# Mutations in a nanobody designed against Auxenochlorella protothecoides profilin

Target, profilin: MTTPRVTGREDISAAVKSTWQDASRVLIFTNSKVVHSTFETTEAERAALTTVFADRETALKQGLVLGGRRYEVHRFHPPLVYGRTMDGDAETSTGIAILKVDSGKYGSPTYALITYEMPNVSARMVQMLADFGKTCLEG

Starting nanobody, numbered sequentially along the chain: QVQLVESGGGLVQAGGSLRLSCAASGFTFPIKAMAWYRQAPGKEREWVAAIYFATGRIKYADSVKGRFTISRDNAKNTVYLQMNSLKPEDTAVYYCYVLSRDEYWGQGTQVTVSA

Predicted complex (target, then binder):
């Protein structure tokens, strides 16, 4: 018989559930840990995701790779980088956005990533991600 | 230059009908989907209907299903929204949306449904 553990992920889990009902995936992580994730990720995958913040040319060339699927970067506006899959038709096209929070309460930096599908659009989802960073992640 | 030209909005009594259209032009990357969204005062913009160009598949929000019909002129990048059995809660600015390489929005057309 094991006692349930309470972690920092439980503190953010309610905010994620109330905010991201329309996201298909949510990942919140620092350089050293996963703060919250709705899917499995590897350390190598998470490290690669952060390289898009190095500069615009790197972001455009590499894209964002999640679960072996490449997303083309269309907007490089740190602290936000976002784009879409371009392989396939519009019904299967998925949006992705990642936010870097320089001074986060879970670590500095903290990254928050979402994916979303139509009818959810970047204008709404990216603004929600920026707002989520300010209200839930900044220190 | 990318252009989205919406038309067909106006004032109508509850139970009435309106037909919106959106003509898309100037796209150099193929259009993948067109859709309608709407925004009532003080509310978030919400999806209404979409048509996916590759498959021809059509989807509707539950709130309009059975009353609204999205259609496409096969020869043009023009979509229509036939709105029947209109209700006061359908009052909103209706926006044309295009998914191509990126996302594009029209300027919106006002639909007002009076009781």

All structures and outcomes described here are computed predictions, not experimental measurements.

Trial 1. In the p.Glu103Met variant, predicted recognition of the target is far poorer than in the starting design. Glu103, in the binder's CDR3, forms a salt bridge with target Arg84, hydrogen-bonds to target Ser122 and its backbone, and lies against target Val121. The variant has no reliable placement, probably because methionine lacks the carboxylate behind the polar contacts.

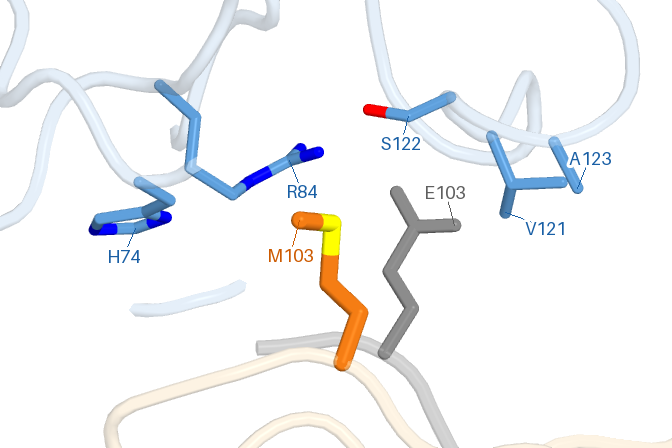
Binder p.Glu103Met near target Arg84, Val121 and Ser122, with the old side chain gray, the new one orange and target residues blue. Dashes in these pictures mark polar contacts in a single prediction; the text counts only contacts that most of the models share.

Trial 2. On this prediction, p.Leu99Tyr would make binding weaker. Leu99, in CDR3, rests against target Arg84 and Ala90. With tyrosine the binding mode becomes uncertain, perhaps because the larger ring fits this space poorly. The starting design is kept.

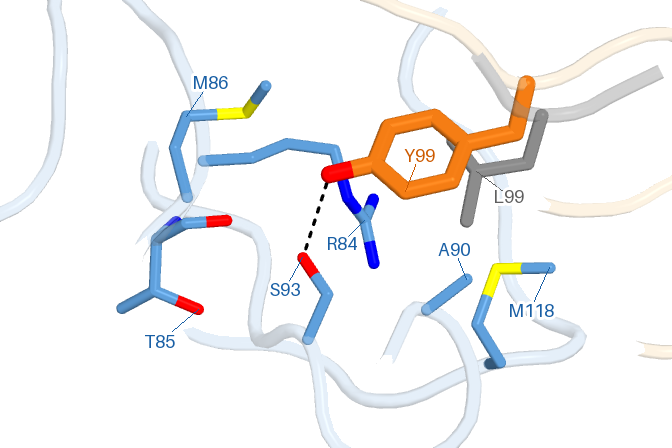
Binder p.Leu99Tyr near target Arg84, Ala90 and Met118.

Trial 3. Under p.Ala54Arg, p.Thr55Asp and p.Asp102Ile, predicted affinity goes up sharply. In CDR2, Ala54 only grazes target Asp89, whereas Arg54 lies against it and forms a salt bridge. Thr55 brushes target Asp89 and Glu91, while Asp55 has no stable partner. In CDR3, position 102 trades a salt bridge with target Arg75 for contact with the ring of target His74. Binder Ala33 and Leu99 also gain contact with target Met118. Charge pairing and added nonpolar contact plausibly both help, but their shares cannot be separated. All three mutations are carried forward.

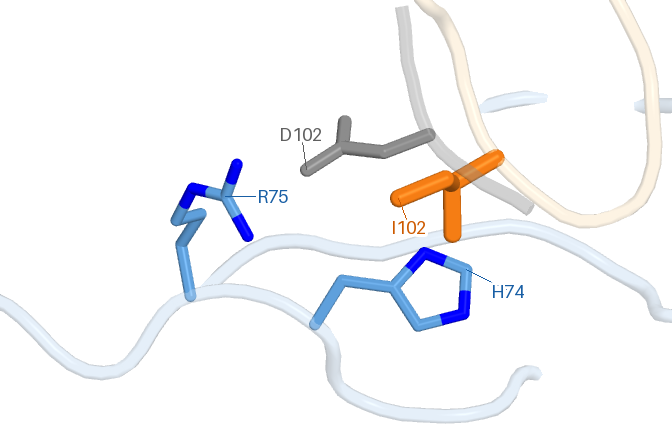
Binder p.Asp102Ile near target His74 and Arg75.

Trial 4. The variant with p.Phe29Ile, p.Arg54Asn and p.Leu99Glu is predicted to bind far worse than the best design so far. Phe29, in CDR1, touches target Met86, Arg54 pairs with target Asp89, and Leu99 meets target Arg84, Ala90 and Met118. The variant cannot be placed with confidence. Losing a ring, removing a positive charge and putting an acid in a largely nonpolar spot could each contribute.

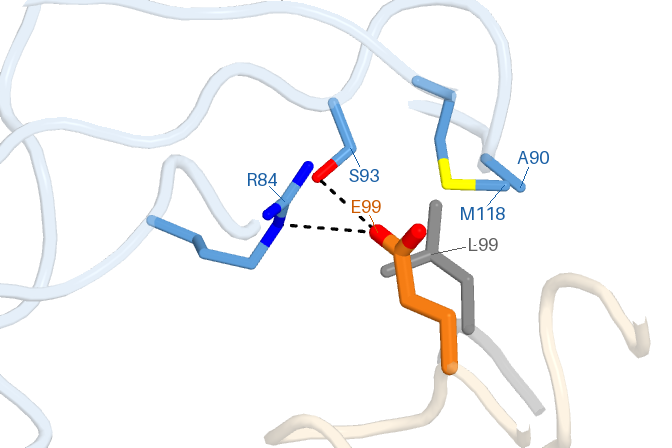
Binder p.Leu99Glu near target Arg84, Ala90 and Met118.

Trial 5. In the p.Glu103Trp variant, modelled recognition is far poorer than in the best design so far. The bulky indole cannot reproduce the glutamate's bonds to target Arg84 and Ser122, and no dependable complex emerges. Together with the methionine result, this suggests that hydrophobic surface does not substitute for the acid.

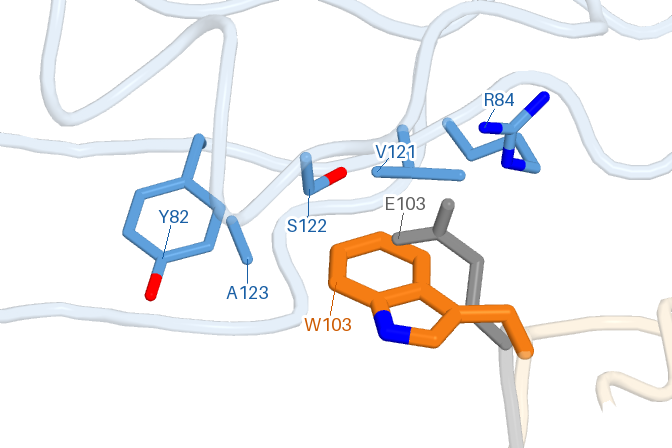
Binder p.Glu103Trp, overlaid on the earlier design's pose, near target Arg84, Val121 and Ser122.

Trial 6. On this prediction, p.Leu99Pro would make binding stronger. Leucine touches target Arg84, Ala90 and Met118; proline keeps Met118, meets target Thr92 and makes a main-chain hydrogen bond with the backbone of target Ser93. Binder Lys32 and Tyr52 exchange contact with target Ala90 for Glu91 and Thr92, respectively. Binder Arg54 gains a hydrogen bond to the backbone of target Asp89, while binder Ala33 loses target Met118. The compact, rigid proline may shape CDR3 to fit this target loop. The mutation is carried forward.

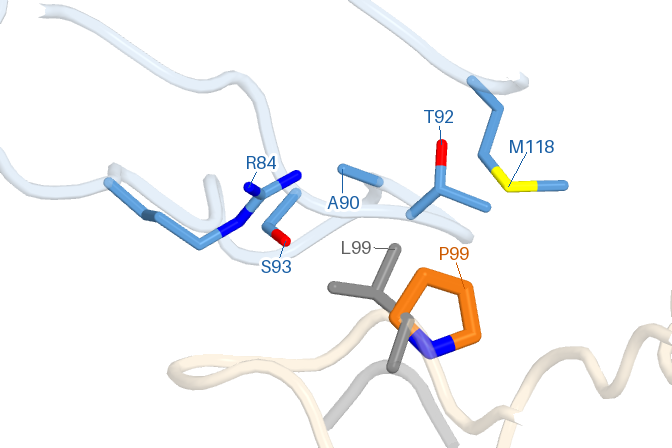
Binder p.Leu99Pro near target Ala90, Thr92, Ser93 and Met118.

Trial 7. Under p.Pro99Ile, p.Ser100Ile and p.Ile102Thr, computed affinity falls steeply. Ile99 touches target Arg84 and Met118 but lacks proline's contacts with Thr92 and Ser93. Ser100 has a backbone hydrogen bond to target Ser93, whereas Ile100 only skims target Met86. Thr102 stays against target His74 and adds a hydrogen bond to it. Binder Lys32, Tyr52 and Arg54 lose the contacts they gained with proline, and Tyr52 returns to target Ala90 and Met118. Detachment from Ser93 may outweigh the new bond, though no mutation is isolated.

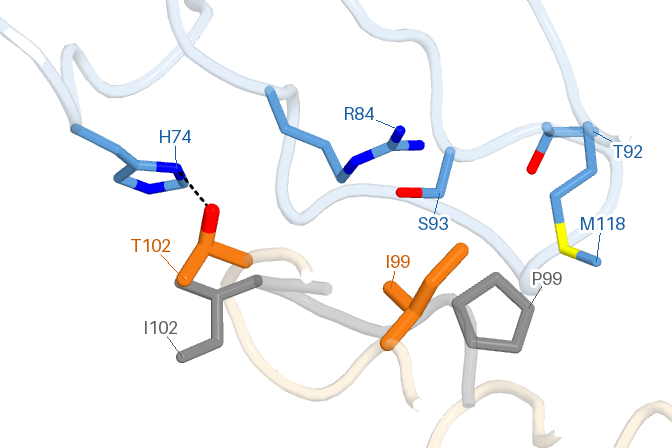
Binder p.Pro99Ile and p.Ile102Thr near target His74, Arg84, Ser93 and Met118.

Trial 8. Next to the best design so far, the variant with p.Arg54Phe, p.Tyr97Phe and p.Pro99Ser is expected to bind much worse. Arg54 engages target Asp89 and Glu91, Tyr97 in CDR3 covers target Met118 and Val121, and Pro99 sits against target Thr92 and Met118. A charge, a hydroxyl and a backbone constraint go at once, and the resulting pose is too uncertain to show which matters.

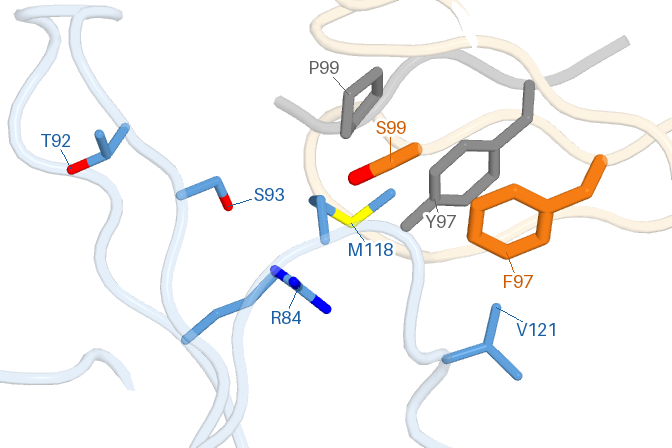
Binder p.Pro99Ser and p.Tyr97Phe near target Thr92, Ser93, Met118 and Val121.

Trial 9. In the p.Tyr52Arg variant, predicted recognition is far poorer than in the best design so far. Tyr52, in CDR2, lies against target Glu91 and Thr92. Arginine could in principle pair with the glutamate, yet the variant finds no well-defined position. A nearby opposite charge seems unable to replace the fit of tyrosine.

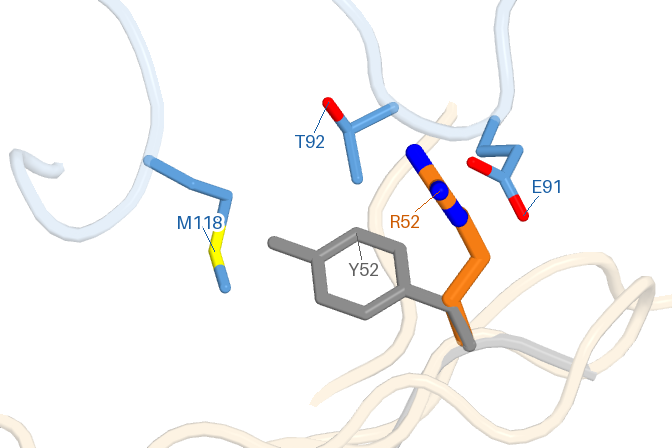
Binder p.Tyr52Arg, overlaid on the earlier design's pose, near target Glu91, Thr92 and Met118.

Trial 10. On this prediction, p.Tyr52Lys, p.Tyr97Trp and p.Ile102Ser would make binding much weaker. They remove the ring beside target Glu91 and Thr92, enlarge the ring over target Met118 and Val121, and shrink the side chain against target His74. No trustworthy pose results. The outcome echoes that of arginine at position 52, but the other mutations may contribute.

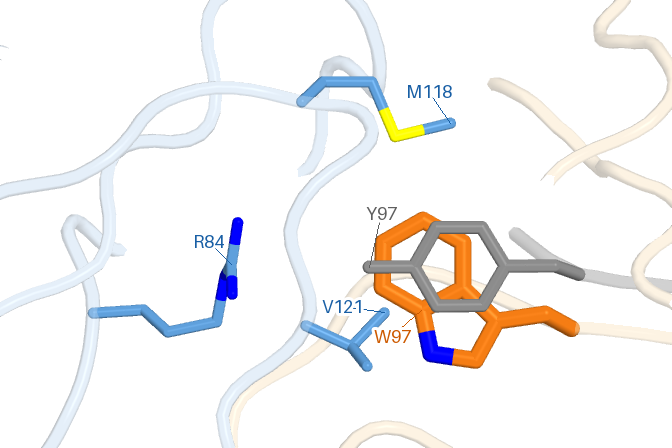
Binder p.Tyr97Trp near target Arg84, Met118 and Val121.

Trial 11. Under p.Arg54Lys, p.Asp55Ser and p.Pro99Leu, modelled affinity drops markedly. The binder shifts on the target. Lys54 touches target Asp89 without arginine's hydrogen bond to its backbone. Ser55 removes a negative charge near target Glu91 but finds no lasting contact. Leu99 meets target Ala90 instead of Thr92, Ser93 and Met118, and binder Ser100 also lets go of Ser93. Binder Lys32 and Tyr52 move to target Met86 and Ala90, and binder Lys59 gains a salt bridge with target Glu91. These favorable charge changes apparently do not offset the lost loop contacts.

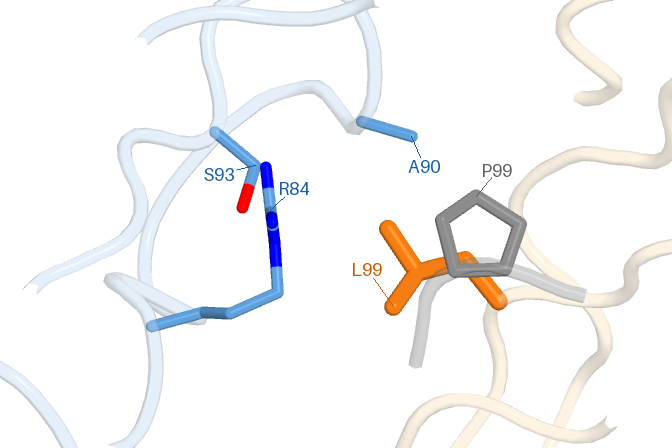
Binder p.Pro99Leu near target Arg84, Ala90 and Ser93, with the old binder overlaid on the new pose.

Trial 12. The variant with p.Asp55Tyr, p.Ser100Gln and p.Ile102Thr is predicted to bind far worse than the best design so far. Asp55 sits near the like-charged target Glu91, Ser100 bonds through its backbone to target Ser93, and Ile102 touches target His74. The variant's orientation is unresolved. As in trial 7, a larger residue at 100 accompanies Thr102, so their effects remain entangled.

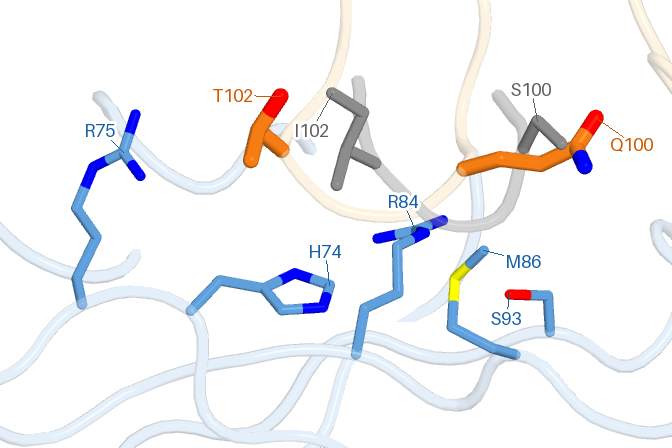
Binder p.Ser100Gln and p.Ile102Thr near target His74, Met86 and Ser93.

Trial 13. In the p.Arg54Leu variant, computed recognition is much poorer than in the best design so far. Arg54 hydrogen-bonds to the backbone of target Asp89 and lies along target Glu91. Leucine offers neither a side-chain donor nor a positive charge to this acidic loop, which may explain why no credible complex forms.

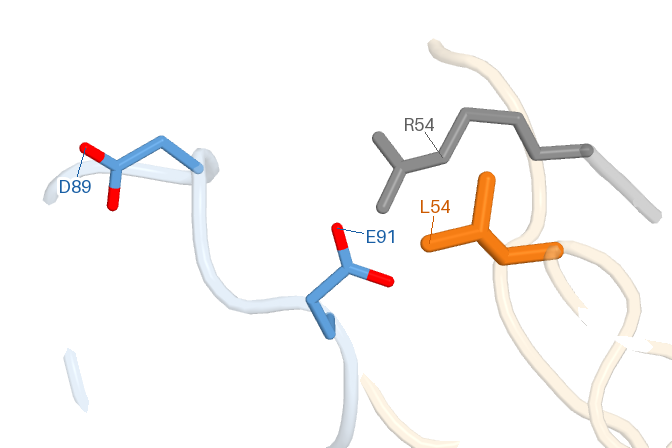
Binder p.Arg54Leu near target Asp89 and Glu91.

Trial 14. On this prediction, p.Tyr52Phe would make binding far weaker. Phenylalanine retains the ring that meets target Glu91 and Thr92, yet the binder's placement becomes unreliable. The hydroxyl appears to matter, but it makes no identified hydrogen bond to the target, so the contacts do not explain the loss.

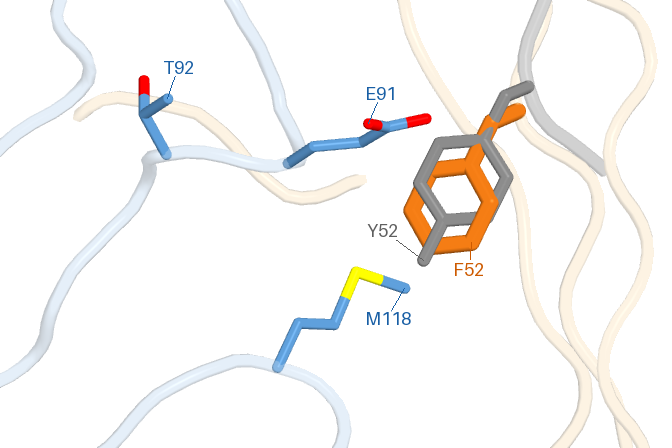
Binder p.Tyr52Phe near target Glu91, Thr92 and Met118.

Trial 15. Under p.Arg54Gln, p.Asp55Glu and p.Arg101Glu, expected affinity goes down sharply. Position 54 loses its charge beside target Asp89, position 55 stays acidic near target Glu91, and Arg101 in CDR3, which forms a salt bridge with target Glu72, is reversed in charge. No pose is well supported. Repulsion from these target acids is a plausible combined cause.

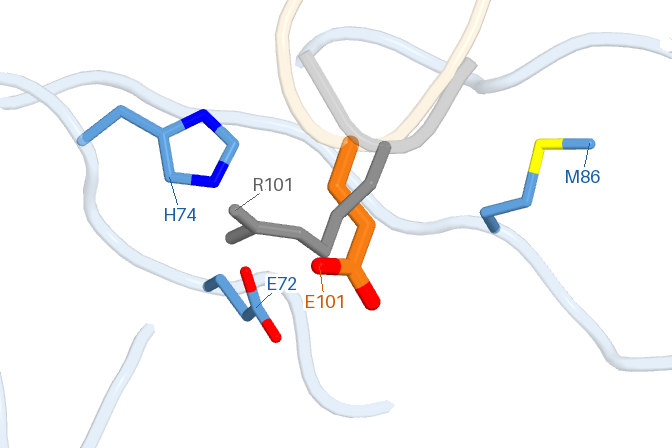
Binder p.Arg101Glu, overlaid on the earlier design's pose, near target Glu72, His74 and Met86.

Trial 16. Next to the best design so far, the p.Arg54Tyr variant is predicted to bind much worse. Tyrosine can donate a hydrogen bond, but it lacks the charge and flexibility of the arginine beside target Asp89 and Glu91, and the complex is poorly defined. With the leucine and lysine variants, this hints at a preference for arginine's long, charged, multi-donor side chain.

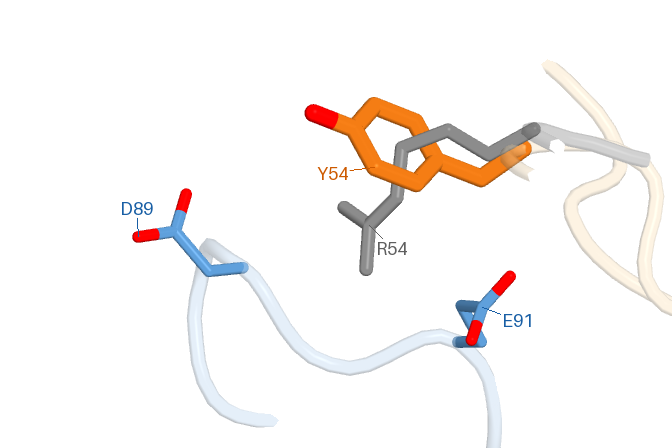
Binder p.Arg54Tyr, overlaid on the earlier design's pose, near target Asp89 and Glu91.

The best design overall comes from trial 6 and carries p.Ala54Arg, p.Thr55Asp, p.Leu99Pro and p.Asp102Ile. It has a confidently modelled interface and is predicted to bind far better than the starting design.

Final sequence: QVQLVESGGGLVQAGGSLRLSCAASGFTFPIKAMAWYRQAPGKEREWVAAIYFRDGRIKYADSVKGRFTISRDNAKNTVYLQMNSLKPEDTAVYYCYVPSRIEYWGQGTQVTVSA

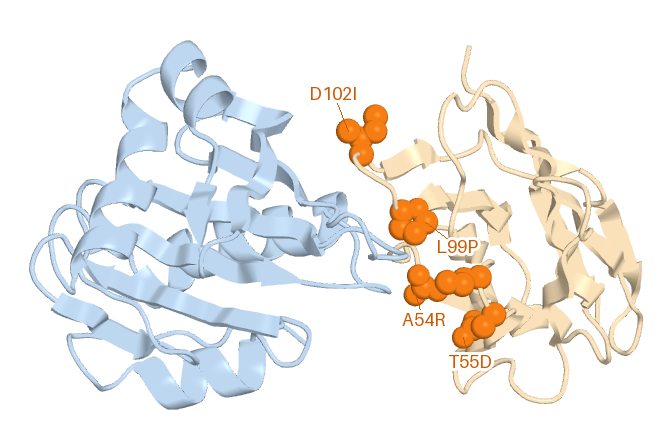
The final complex, with the target pale blue, the binder pale orange and the side chains that differ from the start as orange spheres.

The predictions favor a binder that closely follows the target loop from Gly88 to Ser93. On the binder, that means arginine at 54, tyrosine at 52 and proline at 99, with Ser100 adding a backbone bond and Lys32 and Arg57 also engaging the loop. They also favor glutamate at binder position 103, facing target Arg84 and Ser122.

Other features are present in the best design but not tested singly. Binder Arg101 and framework Glu44 pair with target Glu72 and Arg124, and binder Ile102 meets target His74. The binder's aromatic Tyr37, Trp47, Tyr97 and Trp105 cover the nonpolar patch of target Met118, Pro119 and Val121. Binder Asp55, close to target Glu91, has no demonstrated benefit.

The predictions argue against hydrophobic replacements at binder positions 54 and 103, a bulky ring at 99, and exchanging Tyr52, even for phenylalanine. Combinations that loosen the hold on target Ser93 are also disfavored, even when they add a hydrogen bond or salt bridge elsewhere.